Designing a minibinder against a Thermoproteus histone deacetylase superfamily protein

Target: MGYDSGRGGLLNAVAYLAKRLGAAVVALDAHFPWGTWELHLRLGFPLLAIYSGAEGPQPGKLARRSDKVVAVPLPPGASDRSVEAALALAERLKRPLVLEVGLDLYRLEPLGHFFATTAAYHAAGRLIAGGGYVVLDCASAASIPALKALLAGADGGPNPLPEGRIEEGPAVRREVDRAIRKAVERIDKIK

Starting binder: DEFRFRSRFSKEVLEAFLKFFVDSGYPIEADDDEYVIKINSNVAVFFFEDDDDFSLVIRVRKNRS

In silico complex, binder last:
């Protein structure tokens, strides 16, 4: 395992930066950030986790262990609309932000089931345009366009590689809308 | 402080990312286990190399206006 999943030590860069800076953490990754989650339980930094609902934990199970976590599980087929809506929840979190980002929701990622374009990663980068950190925890050479967009967003500039958006089916939209409504209710309880 | 990260980046992916930055005209500063690319005065990219793995961190400074 080449990323910080399953490790909970003080060497986790996301958790360390969050604690040191008094930051909130936003995780965007198809794989739920289990290592960061373990440290969240100990250190108490706010956590917004956006991940694959097909493989990741149910939000209710996380909520029973912590009142500072907000979970947005995304179904297969989720694309820019859903990712952007989930990222927008970060506007309700304290600053600065530390982002834990995997490029594995990108449409060209091998074996993926998401259709995020450079627009989604540009939006993620924009979250720290006023200051903050991104820790990249997975990528492939196919995801270089997403990296470019992420950097451009962080720099406060336009998306240098705009792509055609991929439409979500109605079942995906309904499932994500429900998840977002629940997340909005919960995020108002985070300091 | 010194951080150790594990990521899914292979040397092949690192080389592709570094080539992207070089081709984009950004000089790469190397020092032992670290590569630093200064995008501008506010944005820097750090690559940390450890054996067969590496980590990538993007830092954006707060504006001083």
């Amino acid at each position: 395992m080449g990323y910080d999943s399953g490790r909970g030590g003080l060497l986790n860069a996301v958790a360390y930066l969050a604690k040191r800076l008094g930051a909130a953490v936003v995780a965007l990754d198809a794989h739920f950030p289990w290592g960061t989650w373990e440290l969240h339980l100990r250190l108490g930094f706010p956590l917004l986790a956006i991940y694959s609902g097909a493989e990741g934990p149910q939000p209710g199970k996380l909520a029973r262990r912590s009142d500072k976590v907000v979970a947005v599980p995304l179904p297969p087929g989720a694309s820019d609309r859903s990712v952007e809506a989930a990222l927008a929840l970060a506007e309700r979190l304290k600053r600065p932000l530390v982002l834990e980002v995997g490029l594995d929701l990108y449409r060209l990622e091998p074996l993926g089931h998401f259709f995020a374009t450079t627009a989604a990663y540009h939006a993620a980068g924009r979250l720290i345009a006023g200051g903050g950190y991104v820790v990249l925890d997975c990528a492939s050479a196919a995801s270089i366009p997403a990296l470019k967009a992420l950097l451009a967003g962080a720099d406060g500039g336009p998306n240098p590689l705009p792509e055609g958006r991929i439409e979500e089916g109605p079942a995906v939209r309904r499932e994500v809308d429900r998840a977002i409504r629940k997340a909005v209710e919960r995020i108002d309880k985070i300091k | 402080d010194e951080f150790r990260f594990r990521s899914r980046f292979s040397k092949e992916v690192l080389e592709a990312f570094l080539k992207f930055f070089v081709d984009s005209g950004y000089p790469i500063e190397a020092d032992d286990d670290e590569y630093v690319i200064k995008i501008n005065s506010n944005v820097a990219v750090f690559f940390f190399e450890d054996d067969d793995d590496f980590s990538l961190v993007i830092r954006v400074r707060k504006n001083r206006s």

Every complex described here is a computer model, and every binding outcome is predicted from it rather than measured.

1. We begin with S7P, V13T and N42R. The binder's helix residue Val13 packs on target Ser140. In its loops, Ser7 grazes target Leu136 and Asp137, and Asn42 has no stable contact. Checked in silico, the set looks like an upgrade and becomes the baseline. The binder shifts, Thr13 packs on both Ala139 and Ser140, and Arg42 hydrogen-bonds to the backbone of target Ala129, while Pro7 has no lasting partner. Polar side chains plausibly suit these target loops, but we cannot divide the credit.

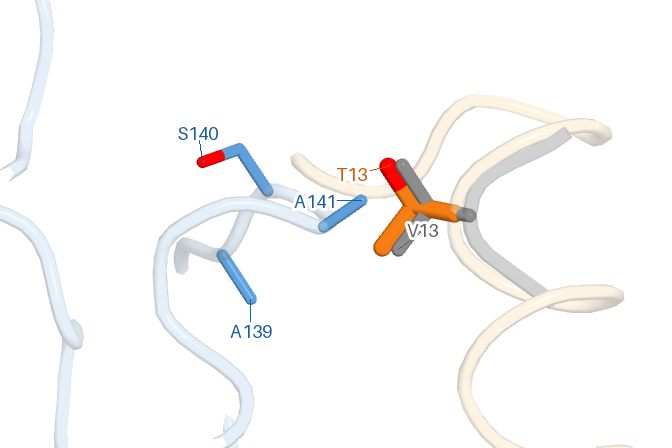
V13T beside target Ala139, Ser140 and Ala141, with the old side chain gray, the new one orange and target residues blue. These views use one predicted model apiece and draw its polar contacts as dashes; only those that persist from model to model count as bonds in the text.

2. F20L changes a binder helix residue that rests on target Ile144 and Lys148. The variant gives predicted affinity parity, and the baseline stays. Leu20 keeps only Lys148, while binder Leu56 picks up target Leu147. A smaller hydrophobic side chain seems adequate here.

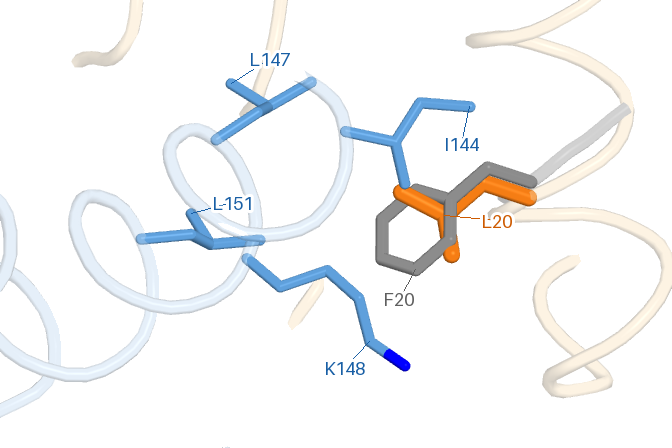
F20L with target Ile144, Leu147, Lys148 and Leu151.

3. This step combines R6G, E34Q and V57I. Binder loop residue Arg6 brushes target Asp137, and strand residues Glu34 and Val57 lightly touch target Tyr3 and Tyr133 to Val135, respectively. The binder bearing them is predicted to stick about as well as the baseline, which we keep. In a shifted pose, Ile57 packs on Val135, while Gly6 and Gln34 make no steady contact. The effects may be small or may cancel.

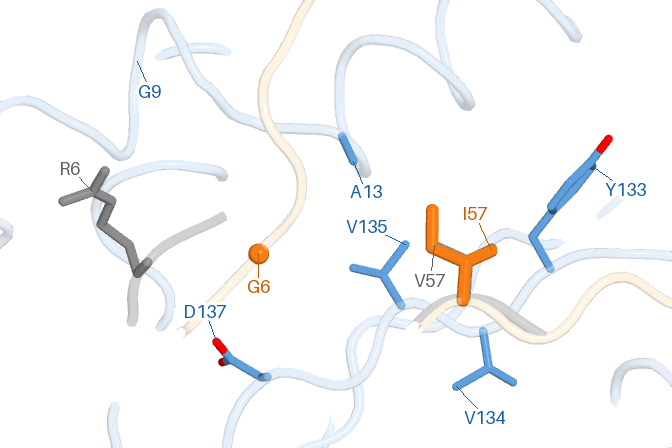
V57I and R6G with target Gly9, Ala13, Tyr133, Val134, Val135 and Asp137.

4. Next come R4P, F9I, V43I and N63P. In the binder's loops, Arg4 has no stable partner, Phe9 packs on target Ala139, and Asn63 skims target Ala129 and Gly130. Strand residue Val43 lies against target Asp155. In the model, the set seems favorable to binding, and we carry it forward. The binder moves: Pro4 grazes Tyr3, Ile9 packs on Leu136, Ile43 adds Ala154, and Pro63 packs on Gly130. Binder Ala16 gains target Ala141, although Ile58 and Val60 lose some packing. Stiffer loops and the longer reach of Ile43 may help, but neither is tested alone.

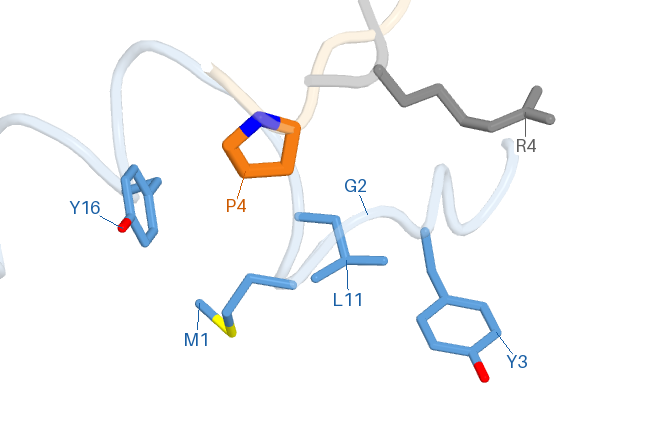
R4P, with the old binder laid onto the new pose, near target Met1, Gly2, Tyr3, Leu11 and Tyr16.

5. Now V57I is tried alone, at the binder strand position that brushes target Tyr133, Val134 and Val135. Computationally it looks like a wash, and the baseline stands. The pose shifts and Ile57 also reaches target Ala13, but every touch is light, so the extra carbon probably buries little surface.

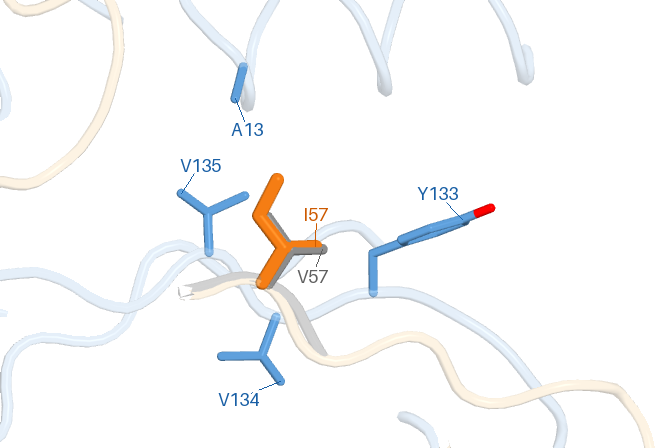
V57I with target Ala13, Tyr133, Val134 and Val135.

6. Consider F17S, R42M, V45T and I58T. Binder helix residue Phe17 packs on target Leu136, Ala139, Ile144 and Leu147. Arg42 bonds to the Ala129 backbone and forms a salt bridge with target Asp155. In the binder's strands, Val45 grazes target Leu151, while Ile58 packs on it and on Val134, whose backbone it also pairs with. The variant shows a large predicted affinity loss and is dropped. No reliable complex emerges. Putting hydroxyl groups against nonpolar surface and removing the charge opposite Asp155 could each be costly.

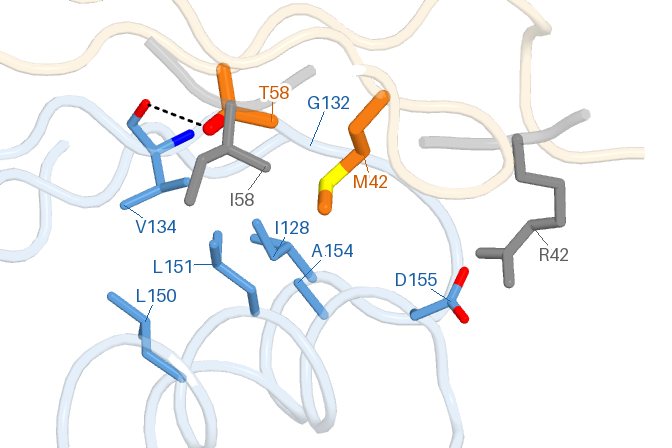
I58T and R42M with target Ile128, Gly132, Val134, Leu150, Leu151, Ala154 and Asp155.

7. F17T alone replaces the binder ring that spans target Leu136, Ala139, Ile144 and Leu147. This binder is expected to stick far less well than the baseline, so we discard it. Thr17 only skims Ile144 and Leu147. The pose shifts, and binder Thr13 and Phe21 lose their packing on Ser140 and Leu147, respectively. We infer that this hydrophobic patch needs a large side chain to fill it.

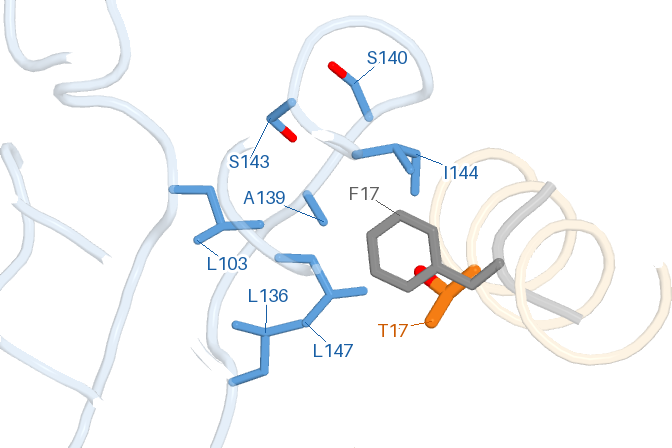
F17T with target Leu103, Leu136, Ala139, Ser140, Ser143, Ile144 and Leu147.

8. Here we make P4Y, F17V, V60H and P63L. Binder Pro4 brushes target Tyr3, Phe17 fills its hydrophobic patch, and Pro63 rests on target Gly130. Strand residue Val60 packs on target Ile128 and Gly131 and pairs with the Gly132 backbone. The set appears strongly unfavorable to predicted binding and is rejected. The model cannot place this binder with confidence. Valine is nonpolar but about as small as threonine, so position 17 could account for the loss, though the others may contribute.

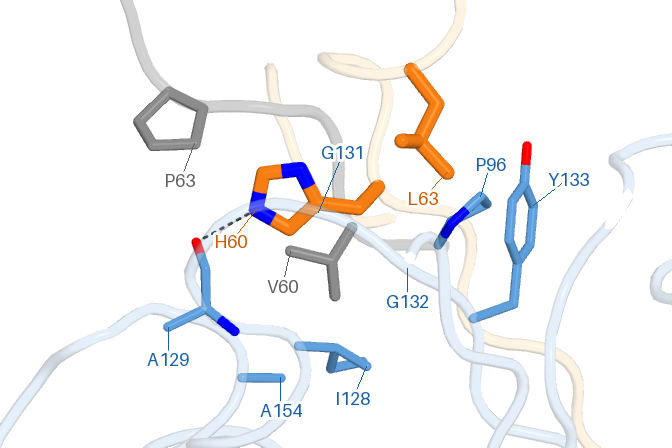
V60H and P63L with target Pro96, Ile128, Ala129, Gly131, Gly132, Tyr133 and Ala154.

9. V60Y changes only the binder residue lying against target Ile128, Gly131 and Gly132. Tested in silico, it looks like a major downgrade, and the baseline is kept. There is no trustworthy pose to inspect. With the two backbones this close, a ring probably lacks room, which would also fit the histidine in step 8.

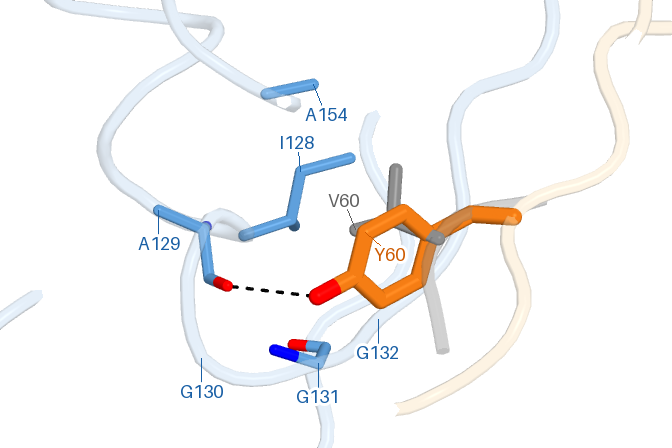
V60Y with target Ile128 through Gly132 and Ala154.

10. Take A16L, F21I, R42L and I43G. On the binder helix, Ala16 packs on target Ala141, and Phe21 on target Leu147 and Leu151. Binder Arg42 engages Ala129 and Asp155, and Ile43 covers Ala154 and Asp155. Predicted affinity falls steeply, and we set the variant aside. It yields no dependable complex. Leucine cannot form a salt bridge and glycine has no side chain to pack, but the changes on the helix may matter too.

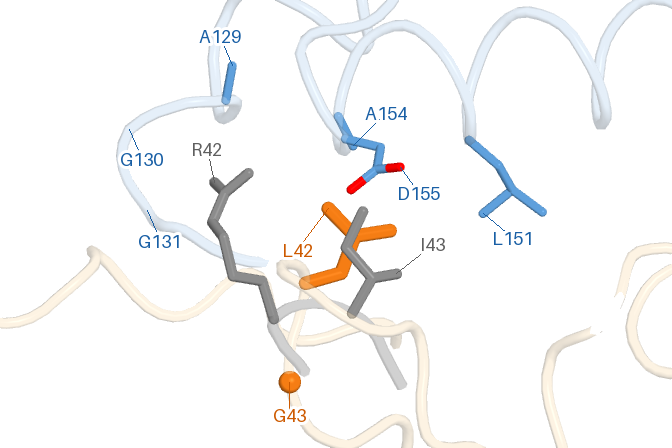
R42L and I43G with target Ala129, Gly130, Gly131, Leu151, Ala154 and Asp155.

11. We turn to F3L, I9L, F21M and I58L. In the binder's loops, Phe3 has no steady contact and Ile9 packs on target Leu136. Binder Phe21 meets target Leu147 and Leu151, and Ile58 meets Val134 and Leu151. The resulting binder is predicted to hold far more weakly than the baseline and is not kept. Its placement is uncertain. All the new residues remain hydrophobic, so shape probably matters, perhaps the ring at 21 or the strand-favoring branch at 58.

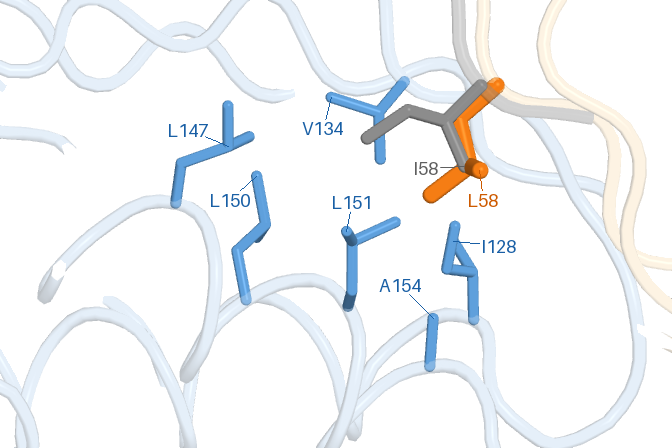
I58L with target Ile128, Val134, Leu147, Leu150, Leu151 and Ala154.

12. R6G returns on its own, with binder Arg6 now grazing target Asp4 and Gly6. The substitution seems favorable to modeled binding and gives us a new baseline. In a shifted pose, the binder's Gly6 makes a backbone hydrogen bond with target Leu11. Binder Phe5 gains packing on Leu11, and Pro7 on target Val14 and Glu100. Glycine's small size and flexibility probably let the loop settle closer. Step 3 had a different baseline and accompanying substitutions, so the benefit may depend on context.

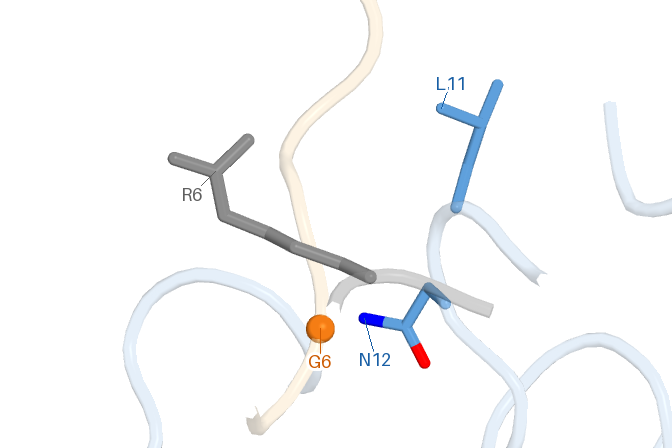
R6G, with the old binder laid onto the new pose, beside target Leu11 and Asn12.

13. D1L alters the binder's first residue, which lightly touches target Arg42. By computation it looks like a wash, so the baseline is unchanged. Leu1 finds no lasting partner, and binder Arg8 loses its hydrogen bond to the backbone of target Leu10. Neither the terminus nor that bond appears decisive.

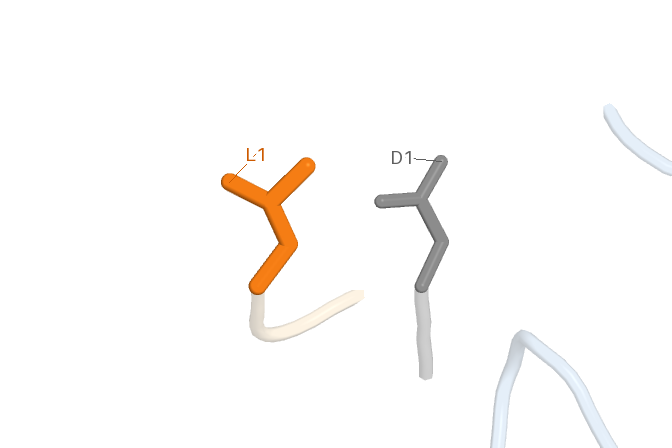
D1L, with the old binder laid onto the new pose and no target residue near enough to draw.

14. This step joins F21S, R42F, D50L and L56I. Binder Phe21 packs on target Leu147 and Leu151, Arg42 holds Ala129 and Asp155, and loop residue Asp50 brushes target Gly8. Strand residue Leu56 packs on target Leu136 and pairs with its backbone. The variant brings a large predicted affinity loss and is dropped. No convincing pose results. Losing Phe21 and Arg42 is a plausible cause, as in step 10, though neither is isolated.

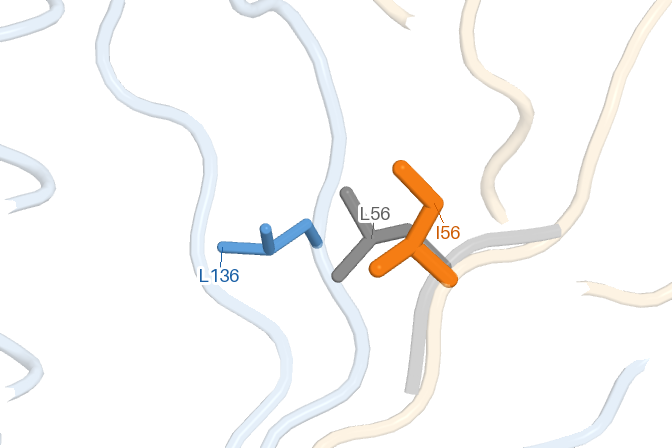
L56I beside target Leu136.

15. T13Y replaces a binder helix residue that packs on target Ala139 and Ser140 and hydrogen-bonds to the Ala139 backbone. The binder bearing it is predicted to stick far worse than the baseline, which we retain. Tyr13 keeps the packing but loses the hydrogen bond, probably because its hydroxyl sits too far out. The bond from binder Arg8 to Leu10 also goes, but that was tolerated in step 13. The contacts may not fully explain so large a drop.

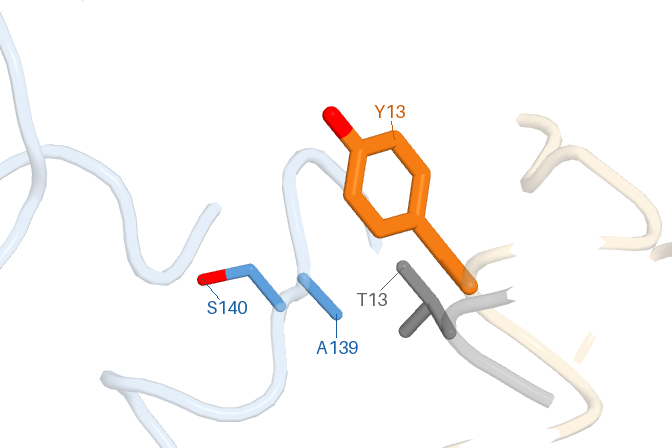
T13Y with target Ala139 and Ser140.

The best design is the baseline from step 12, carrying R4P, R6G, S7P, F9I, V13T, N42R, V43I and N63P. It is predicted to bind far better than the starting binder, with a confidently modeled interface.

Final binder: DEFPFGPRISKETLEAFLKFFVDSGYPIEADDDEYVIKINSRIAVFFFEDDDDFSLVIRVRKPRS

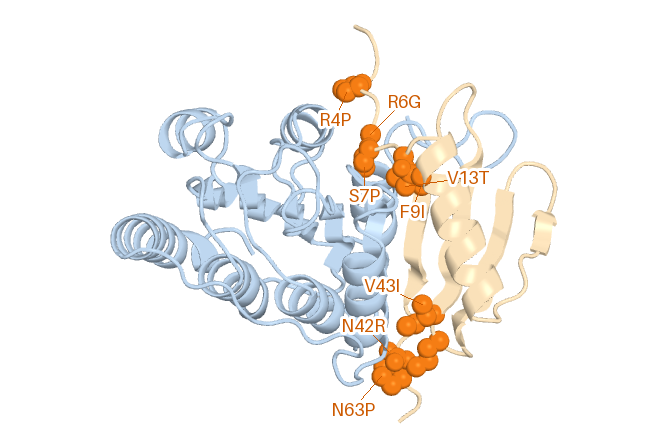
The whole final complex, with the target pale blue, the binder pale orange and side chains that differ from the start as orange spheres.

What does this target want? The predictions favor a binder strand whose Leu56, Ile58 and Val60 pair with the backbone of target Leu136, Val134 and Gly132, with a compact side chain at 60. Alongside, they favor a helix presenting a large hydrophobic residue, Phe17, to target Ala139, Ile144 and Leu147. They also favor small, hydrogen-bonding Thr13 near Ala139 and, in this loop context, Gly6 against target Leu11. Support for binder Phe21 and Ile58 on Leu151, positively charged Arg42 at Asp155, and Ile43 on Ala154 is weaker, because it comes from grouped substitutions. Binder positions 1, 20 and 57 tolerate the changes tried. The predictions argue against shrinking residue 17, placing bulky rings at 13 or 60, and assuming that one hydrophobic side chain can always replace another.